Edits to a nanobody designed against cobalt-precorrin 5A hydrolase

The target is cobalt-precorrin 5A hydrolase from Actinomycetes, an enzyme of vitamin B12 biosynthesis. Its sequence here may represent a single domain, and the site examined spans helices, a strand and neighbouring loops.

Target sequence: MGDLVVGIGARDGVDPDTVLAAISAVVDDPTELHALATLERKATESSIAIAAAELGVPVLGFTADELSAVDVPTPSGRVAAEVGTPSVAEAAALLGAGGGDLLVRKRARNGVTVAVARNVW

Starting nanobody: QVQLQESGGGLVQAGGSLRLSCAASGRTLSTYAVGWFRQAPGKEREFVAAILPSSGVTYDADSVKGRFAISRDNAKNTVYLQMNSLKPEDTAVYYCAAIEKIRNLKNPESYDYWGQGTQVTVSS

Modelled complex:
């Protein structure tokens, strides 16, 4: 069915509509979605869980160590310093997609960062 | 340097089950993603399943989904492939492989360390 994985980094307290808006800015056709992916602690948070339920897709959660181990093609040192784990959205998208390639580099909006990878499974 | 050794292969009738083991020495597998691949005569080595180091997230090839299950036992430094409902087309040499810097898990070229392989033969 869908083959796009959206990786998500979100500040605490972001509402589900803000998450949905960030996703819609990078995915034109929601029927192409396969899953949302994020840090494991965030995977069960209400904002991301509600957004996933609205989109009809699962949320995949990954540990910080796993996200750190992903080979992200152009990780930014400046981004790493400012947001903690470098490219959480990008690393989660890639892990959810099986380590393929990013279609959309990270984009930040209103406390939500998203990235898109194509599922290689 | 991690060394991998597969075991548990053999001859089994169609519909049967086998469990393959991938035992590691030299280093622990706890920080590695581990994959299973298989190669039938005259064919390319194909992806079977993979497991992430700590989350326990697994990936399965469509051809084995619902029949095979990959698992990890860090205390034994071993990854397993449980193979159920075996079919003659599952006949192949099965390899385990490990990678620390994660990229395309389906691609054999992504993996740094490989076992020697174990033969699985499924008779009709």
């Amino acid at each position: 069915m869908g083959d796009l994985v959206v990786g998500i980094g979100a500040r605490d307290g972001v509402d589900p509509d803000t998450v949905l808006a960030a996703i819609s800015a990078v995915v034109d056709d929601p029927t192409e979605l396969h899953a949302l992916a994020t840090l494991e602690r965030k995977a069960t948070e209400s904002s991301i869980a509600i957004a996933a339920a609205e989109l009809g897709v699962p949320v995949l959660g990954f540990t910080a160590d796993e996200l750190s181990a992903v080979d992200v093609p152009t990780p930014s040192g400046r981004v790493a310093a400012e947001v903690g784990t470098p490219s959480v959205a990008e690393a989660a998208a890639l892990l959810g997609a099986g380590g393929g390639d990013l279609l959309v580099r990270k984009r930040a909006r209103n406390g939500v960062t998203v990235a898109v990878a194509r599922n290689v499974w | 340097q991690v060394q991998l050794q597969e075991s548990g292969g053999g001859l089994v009738q169609a519909g049967g089950s086998l469990r393959l083991s991938c035992a590691a020495s030299g280093r622990t597998l706890s920080t590695y993603a581990v994959g299973w691949f298989r190669q039938a005569p005259g064919k390319e080595r194909e992806f079977v399943a993979a497991i992430l180091p700590s989350s326990g997230v697994t990936y399965d090839a469509d051809s084995v989904k619902g029949r095979f299950a990959i698992s990890r036992d860090n205390a034994k430094n071993t990854v397993y492939l449980q193979m159920n409902s075996l079919k003659p087309e599952d006949t192949a040499v099965y390899y385990c492989a490990a990678i620390e810097k994660i990229r395309n898990l389906k691609n054999p070229e992504s993996y740094d360390y490989w076992g020697q392989g174990t033969q699985v033969t499924v008779s009709s």

On the target, the site comprises Gly61 and Phe62 in the strand; Asp65, Glu66, Ser68, Ala69, Leu95 and Gly96 in helices; and Thr63, Val70, Asp71, Gly98 to Gly100, Val120 and Trp121 in loops. Residues are numbered sequentially along each chain, not by an antibody scheme.

All structures and outcomes described here are computed predictions, and none comes from an experiment. Each mutant is made from and compared with the working design, the best one so far. At first this is the starting nanobody, which the model cannot place on the target with confidence.

1. Changing Asn104 to Gly in the binder's CDR3 loop makes binding less likely, by the model. Neither version has a reliable pose, so contacts cannot explain the result. Glycine removes the side chain and may loosen the loop. Asn104 stays.

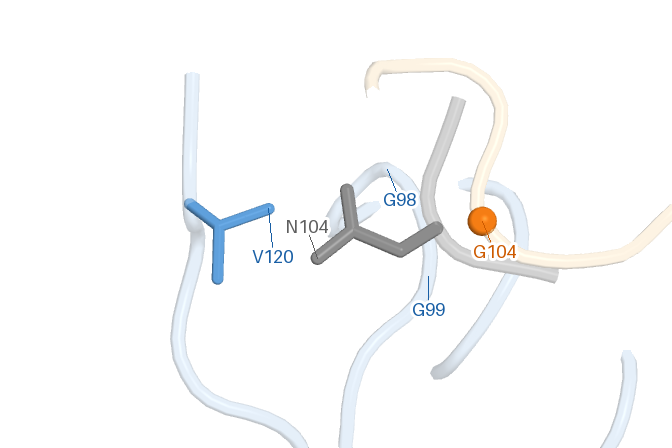
Asn104 to Gly is shown with the old side chain in gray, the new residue in orange, and target Gly98, Gly99 and Val120 in blue. Dashes in these pictures mark polar contacts in a single prediction; the description keeps to bonds found in a majority of the models.

2. Asn104 to Leu also lowers the predicted likelihood of binding, again without a dependable pose. Since both a minimal residue and a hydrophobic one do worse, the polar amide of asparagine may be useful here, and it is retained.

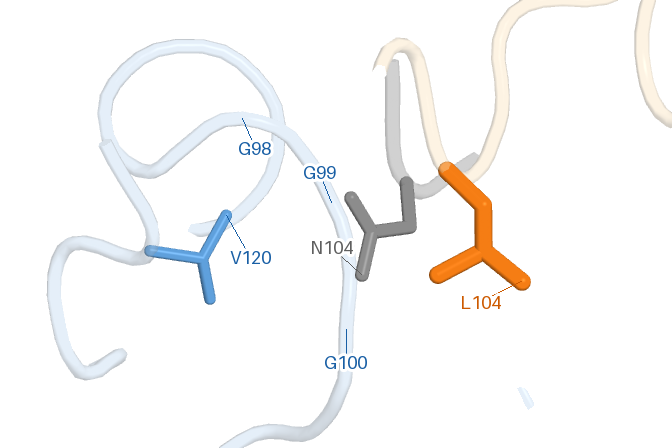
Asn104 to Leu is shown with target Gly98 to Gly100 and Val120.

3. With Ser54 to Thr in CDR2, the mutant is about as likely to bind as before, by the model. Threonine keeps the hydroxyl and adds a methyl group, but the binder's placement remains uncertain. The edit is not kept.

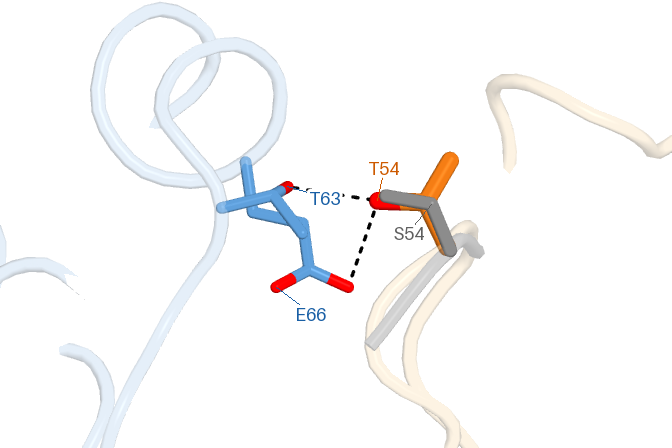
Ser54 to Thr appears beside target Thr63 and Glu66.

4. Ser55 to Asp, also in CDR2, leaves the predicted chance of binding essentially unchanged. The added negative charge yields no settled pose to interpret, and the starting nanobody remains the working design.

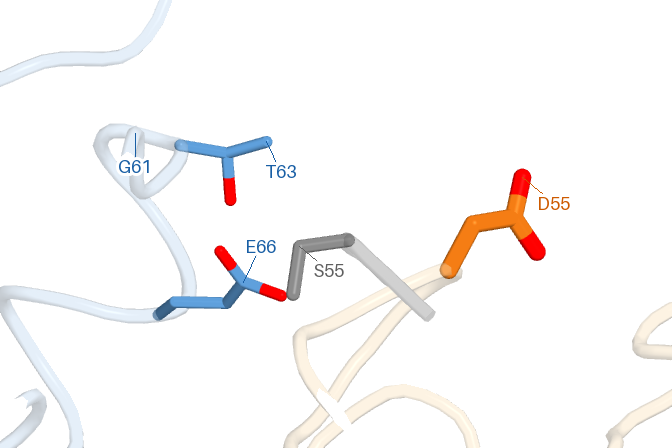
Ser55 to Asp is drawn with target Gly61, Thr63 and Glu66.

5. Tyr32 to Ile in CDR1, together with Ser54 to Gly in CDR2, gives a mutant that the model finds more likely to bind. A confident pose now emerges, in which Gly54 grazes target Glu66 and Ile32 makes no consistent contact. Both edits reduce bulk, which may let the loops settle against the target, but neither can be credited alone. Both enter the working design.

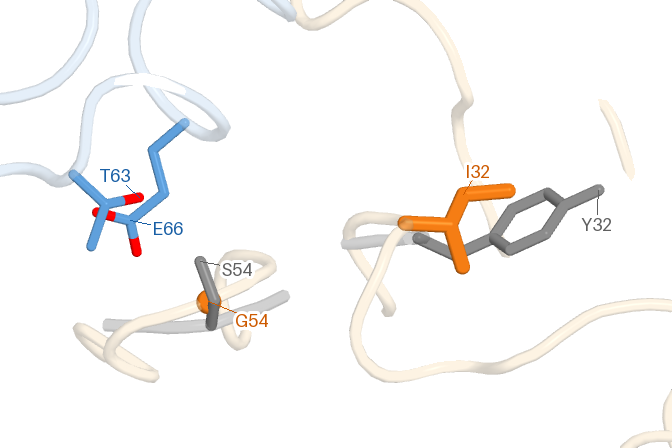
Tyr32 to Ile and Ser54 to Gly are shown with target Thr63 and Glu66.

6. Gly54 to Tyr makes binding neither more nor less likely, by the model. Where glycine only brushes target Glu66, the ring lies against both Asp65 and Glu66. Binder Ile102 gains packing on target Ala69, and binder Asn104 gains a backbone hydrogen bond with target Gly99. However, binder Gly56 loses its hydrogen bond to target Glu66, and binder Arg103 loses its contacts with target Asp71 and Gly100. The gains and losses appear to cancel, and Gly54 stays.

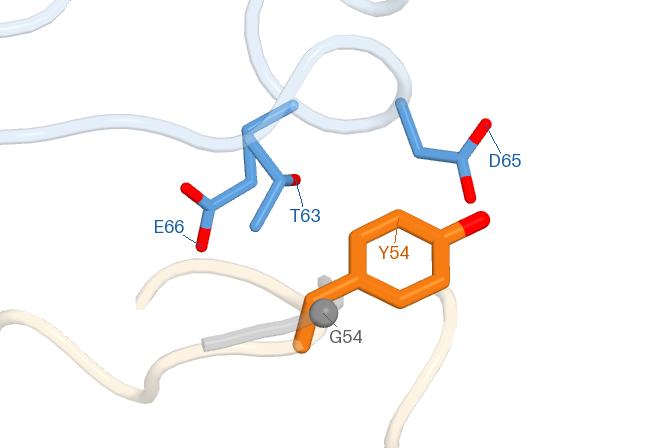
Gly54 to Tyr appears with target Thr63, Asp65 and Glu66.

7. Combining Val57 to His in CDR2 with Arg103 to Asp in CDR3 makes the mutant far less likely to bind, by the model. In the working design, Val57 rests on target Phe62, while Arg103 lies against target Asp71 and shares a backbone hydrogen bond with target Gly100. The mutant has no reliable pose. Histidine may suit the hydrophobic contact poorly, and aspartate may repel Asp71, but the effects cannot be separated. Both edits are dropped.

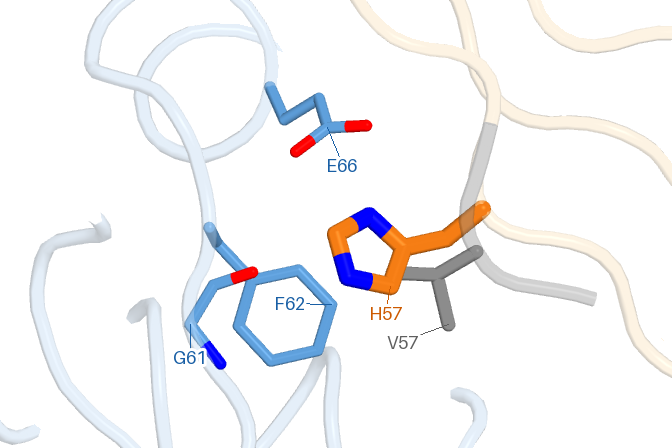
Val57 to His is shown with target Gly61, Phe62 and Glu66.

8. The model gives Gly56 to Arg in CDR2 about the same chance of binding. The backbone hydrogen bond from Gly56 to target Glu66 disappears, and arginine finds no steady partner. Binder Ser55 also loses a hydrogen bond to Glu66, and binder Arg103 releases target Asp71 and Gly100. A new backbone bond between binder Asn104 and target Gly99 may compensate, though the contacts do not fully explain the tie. Gly56 is retained.

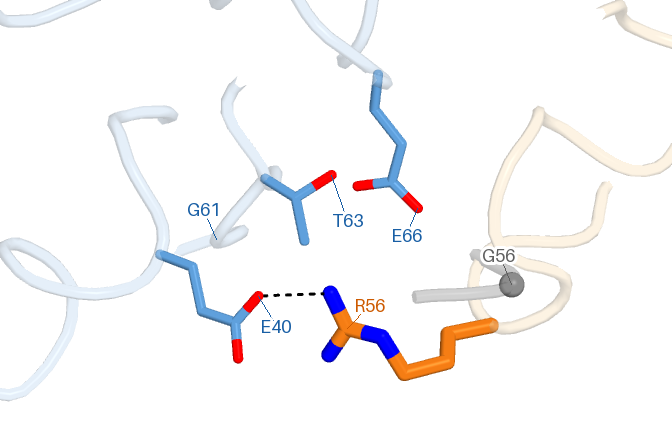
Gly56 to Arg is drawn with target Glu40, Gly61, Thr63 and Glu66.

9. Tyr59 to Arg in CDR2 sharply reduces the predicted likelihood of binding. Tyrosine hydrogen-bonds to the backbone of target Leu95 and packs against target Trp121, whereas the mutant cannot be placed confidently. A flexible, charged side chain probably cannot replace a rigid ring that both packs and positions a hydroxyl. Tyr59 stays.

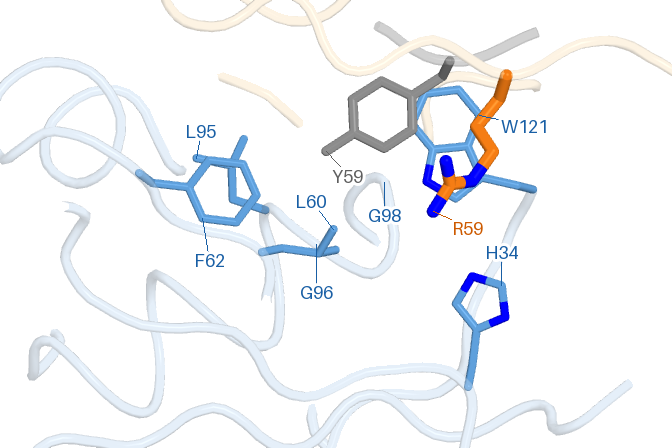
Tyr59 to Arg is shown among target residues including Phe62, Leu95, Gly98 and Trp121.

10. After Leu52 to His in CDR2, binding is far less likely, by the model. Leucine sits against target Phe62, Glu66 and Leu95, and with histidine the pose becomes uncertain. The greasy surface of Phe62 and Leu95 plausibly favors an aliphatic side chain over a polar ring. The edit is discarded.

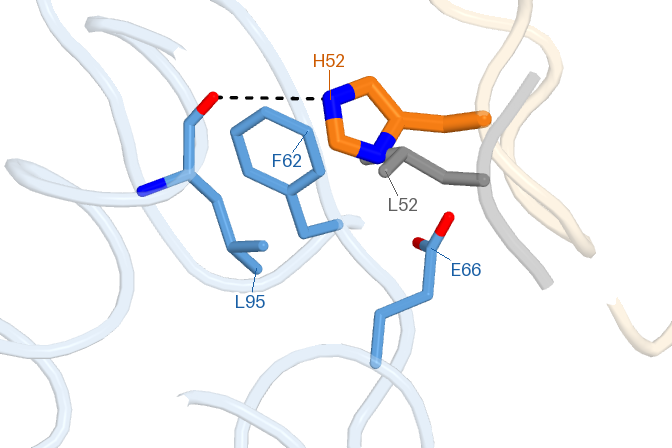
Leu52 to His appears with target Phe62, Glu66 and Leu95.

11. A mutant carrying Tyr59 to Leu and, in CDR3, Lys106 to Arg is predicted to be far less likely to bind. Both original residues touch target Trp121, and no dependable pose survives their replacement. Leucine cannot make the tyrosine's side-chain hydrogen bond, which fits the sensitivity seen in mutant 9, but Arg106 may also contribute. Neither edit is kept.

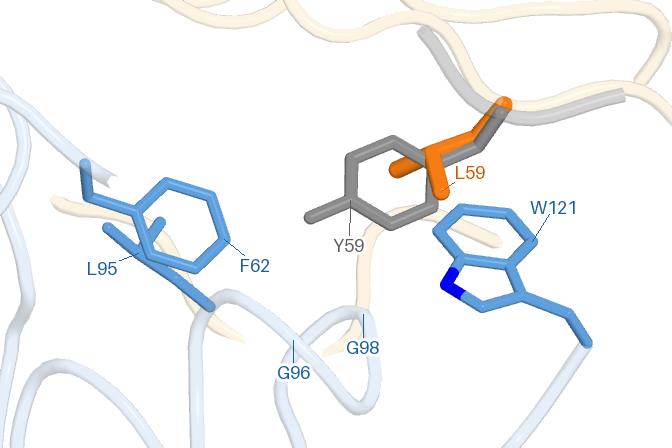
Tyr59 to Leu is drawn with target Phe62, Leu95, Gly96, Gly98 and Trp121.

12. Lys106 to Trp leaves the nanobody less likely to bind, by the model. Lysine leans on target Trp121, presumably through its hydrocarbon stem, while the mutant lacks a settled placement. The indole may be too bulky for this spot. The working design is unchanged.

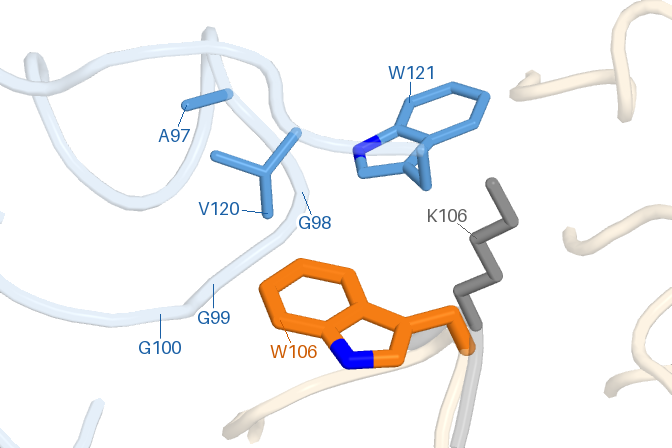
Lys106 to Trp is shown with target Ala97 to Gly100, Val120 and Trp121.

13. Lys106 to Val leaves the nanobody more likely to bind, by the model. Valine keeps the contact with target Trp121 and adds target Val120, although binder Gly56 loses its backbone hydrogen bond to target Glu66. A compact hydrophobic side chain seems to fit this nonpolar pair better than long, charged lysine or large tryptophan. Val106 is carried forward.

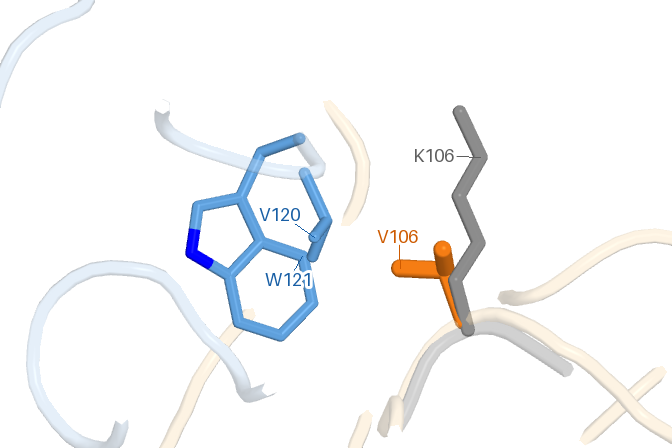
Lys106 to Val appears beside target Val120 and Trp121.

14. With Pro53 to Leu in CDR2, the model finds binding far more likely. Either residue only skims target Glu66, so the benefit appears indirect. Binder Ile32 gains packing on target Ala69, while target Glu66 picks up a backbone hydrogen bond from binder Gly54 and renews its contact with binder Leu52. In exchange, binder Lys101 loses a hydrogen bond to the backbone of target Ser68, and binder Leu105 leaves target Trp121. Removing proline's backbone constraint may let CDR2 sit better against the helix. Leu53 joins the working design.

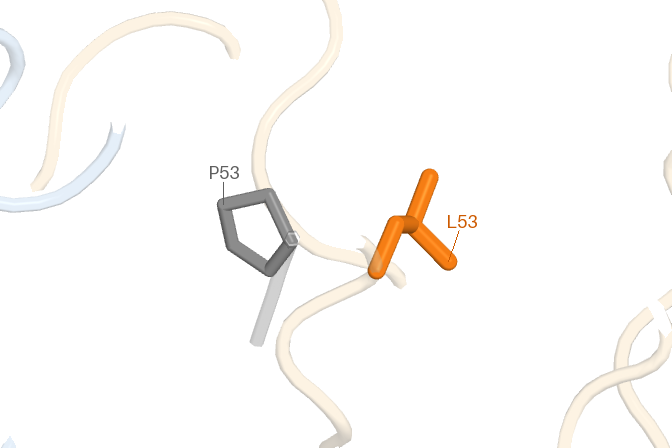
Pro53 to Leu is shown with the parent binder laid onto the mutant's pose, with no target residue near enough to draw.

15. Ser55 to Tyr makes the mutant far less likely to bind, by the model. Serine hydrogen-bonds to target Glu66 through both its backbone and its side chain. Tyrosine gives up both bonds and instead lies against target Glu40 and Gly61. The large ring probably cannot fit the close polar arrangement around Glu66, and Ser55 stays.

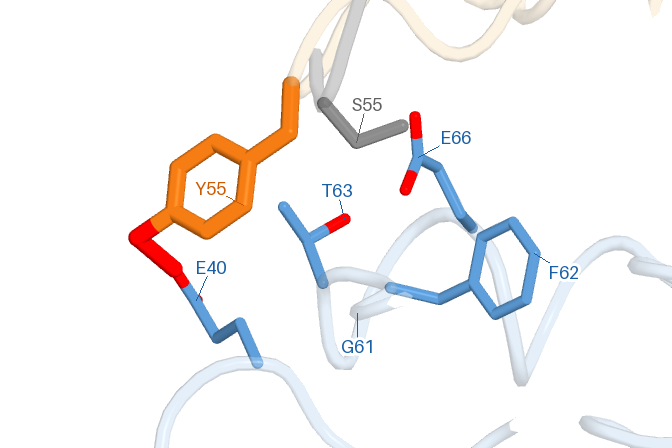
Ser55 to Tyr is drawn with target Glu40, Gly61, Phe62, Thr63 and Glu66.

16. Ile32 to Thr in CDR1 leaves the predicted likelihood of binding about level. Both residues pack against target Glu66 and Ala69, suggesting that a modest branched side chain suffices whether or not it carries a hydroxyl. Ile32 is retained.

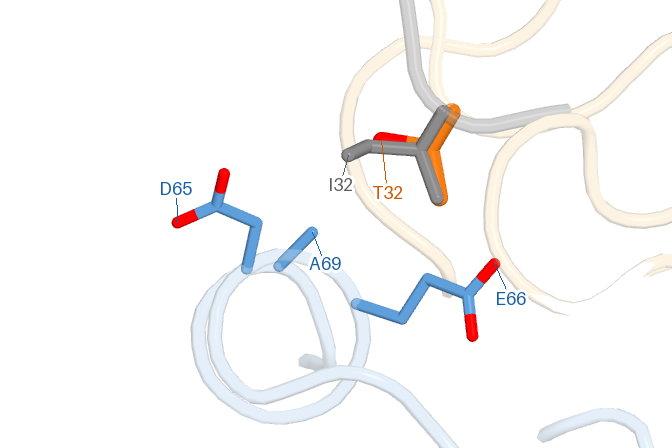
Ile32 to Thr appears with target Asp65, Glu66 and Ala69.

The best design overall is mutant 14, which carries Tyr32 to Ile, Pro53 to Leu, Ser54 to Gly and Lys106 to Val. By the model, it is far more likely to bind than the starting nanobody, and its interface is predicted with confidence.

Final sequence: QVQLQESGGGLVQAGGSLRLSCAASGRTLSTIAVGWFRQAPGKEREFVAAILLGSGVTYDADSVKGRFAISRDNAKNTVYLQMNSLKPEDTAVYYCAAIEKIRNLVNPESYDYWGQGTQVTVSS

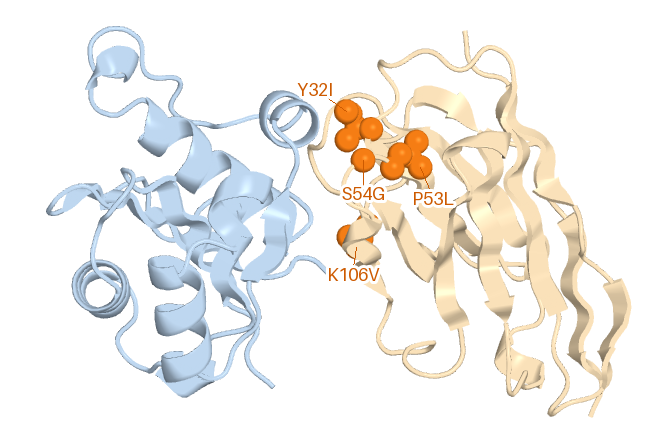
The whole final complex shows the target in pale blue, the binder in pale orange, and side chains that differ from the start as orange spheres.

The predictions favor an interface carried by CDR2 and CDR3. In CDR2, aliphatic Leu52 covers target Phe62 and Leu95, with binder Val57 also on Phe62. Binder Tyr59 supplies a ring for target Gly98 and Trp121 and a hydroxyl for the backbone of target Leu95. Binder Gly54 and the small, polar Ser55 hydrogen-bond to target Glu66, and leucine is preferred to proline just before them. Binder positions 32 and 54 tolerate some variation.

CDR3 pairs its backbone with the target's: binder Ile102 with Ala69 and Asp71, binder Arg103 with Gly100, and binder Leu105 with Gly98. Its side chains add packing, with hydrophobic Ile102 on target Val70 and Leu95, basic Arg103 on target Asp71, Asn104 on target Val120, and compact Val106 on target Val120 and Trp121. In the binder, the predictions disfavor large aromatics at 55 and 106, histidine at 52, arginine at 59, and glycine or leucine at 104. The pairs His57 with Asp103 and Leu59 with Arg106 are also disfavored, although their individual effects remain unresolved.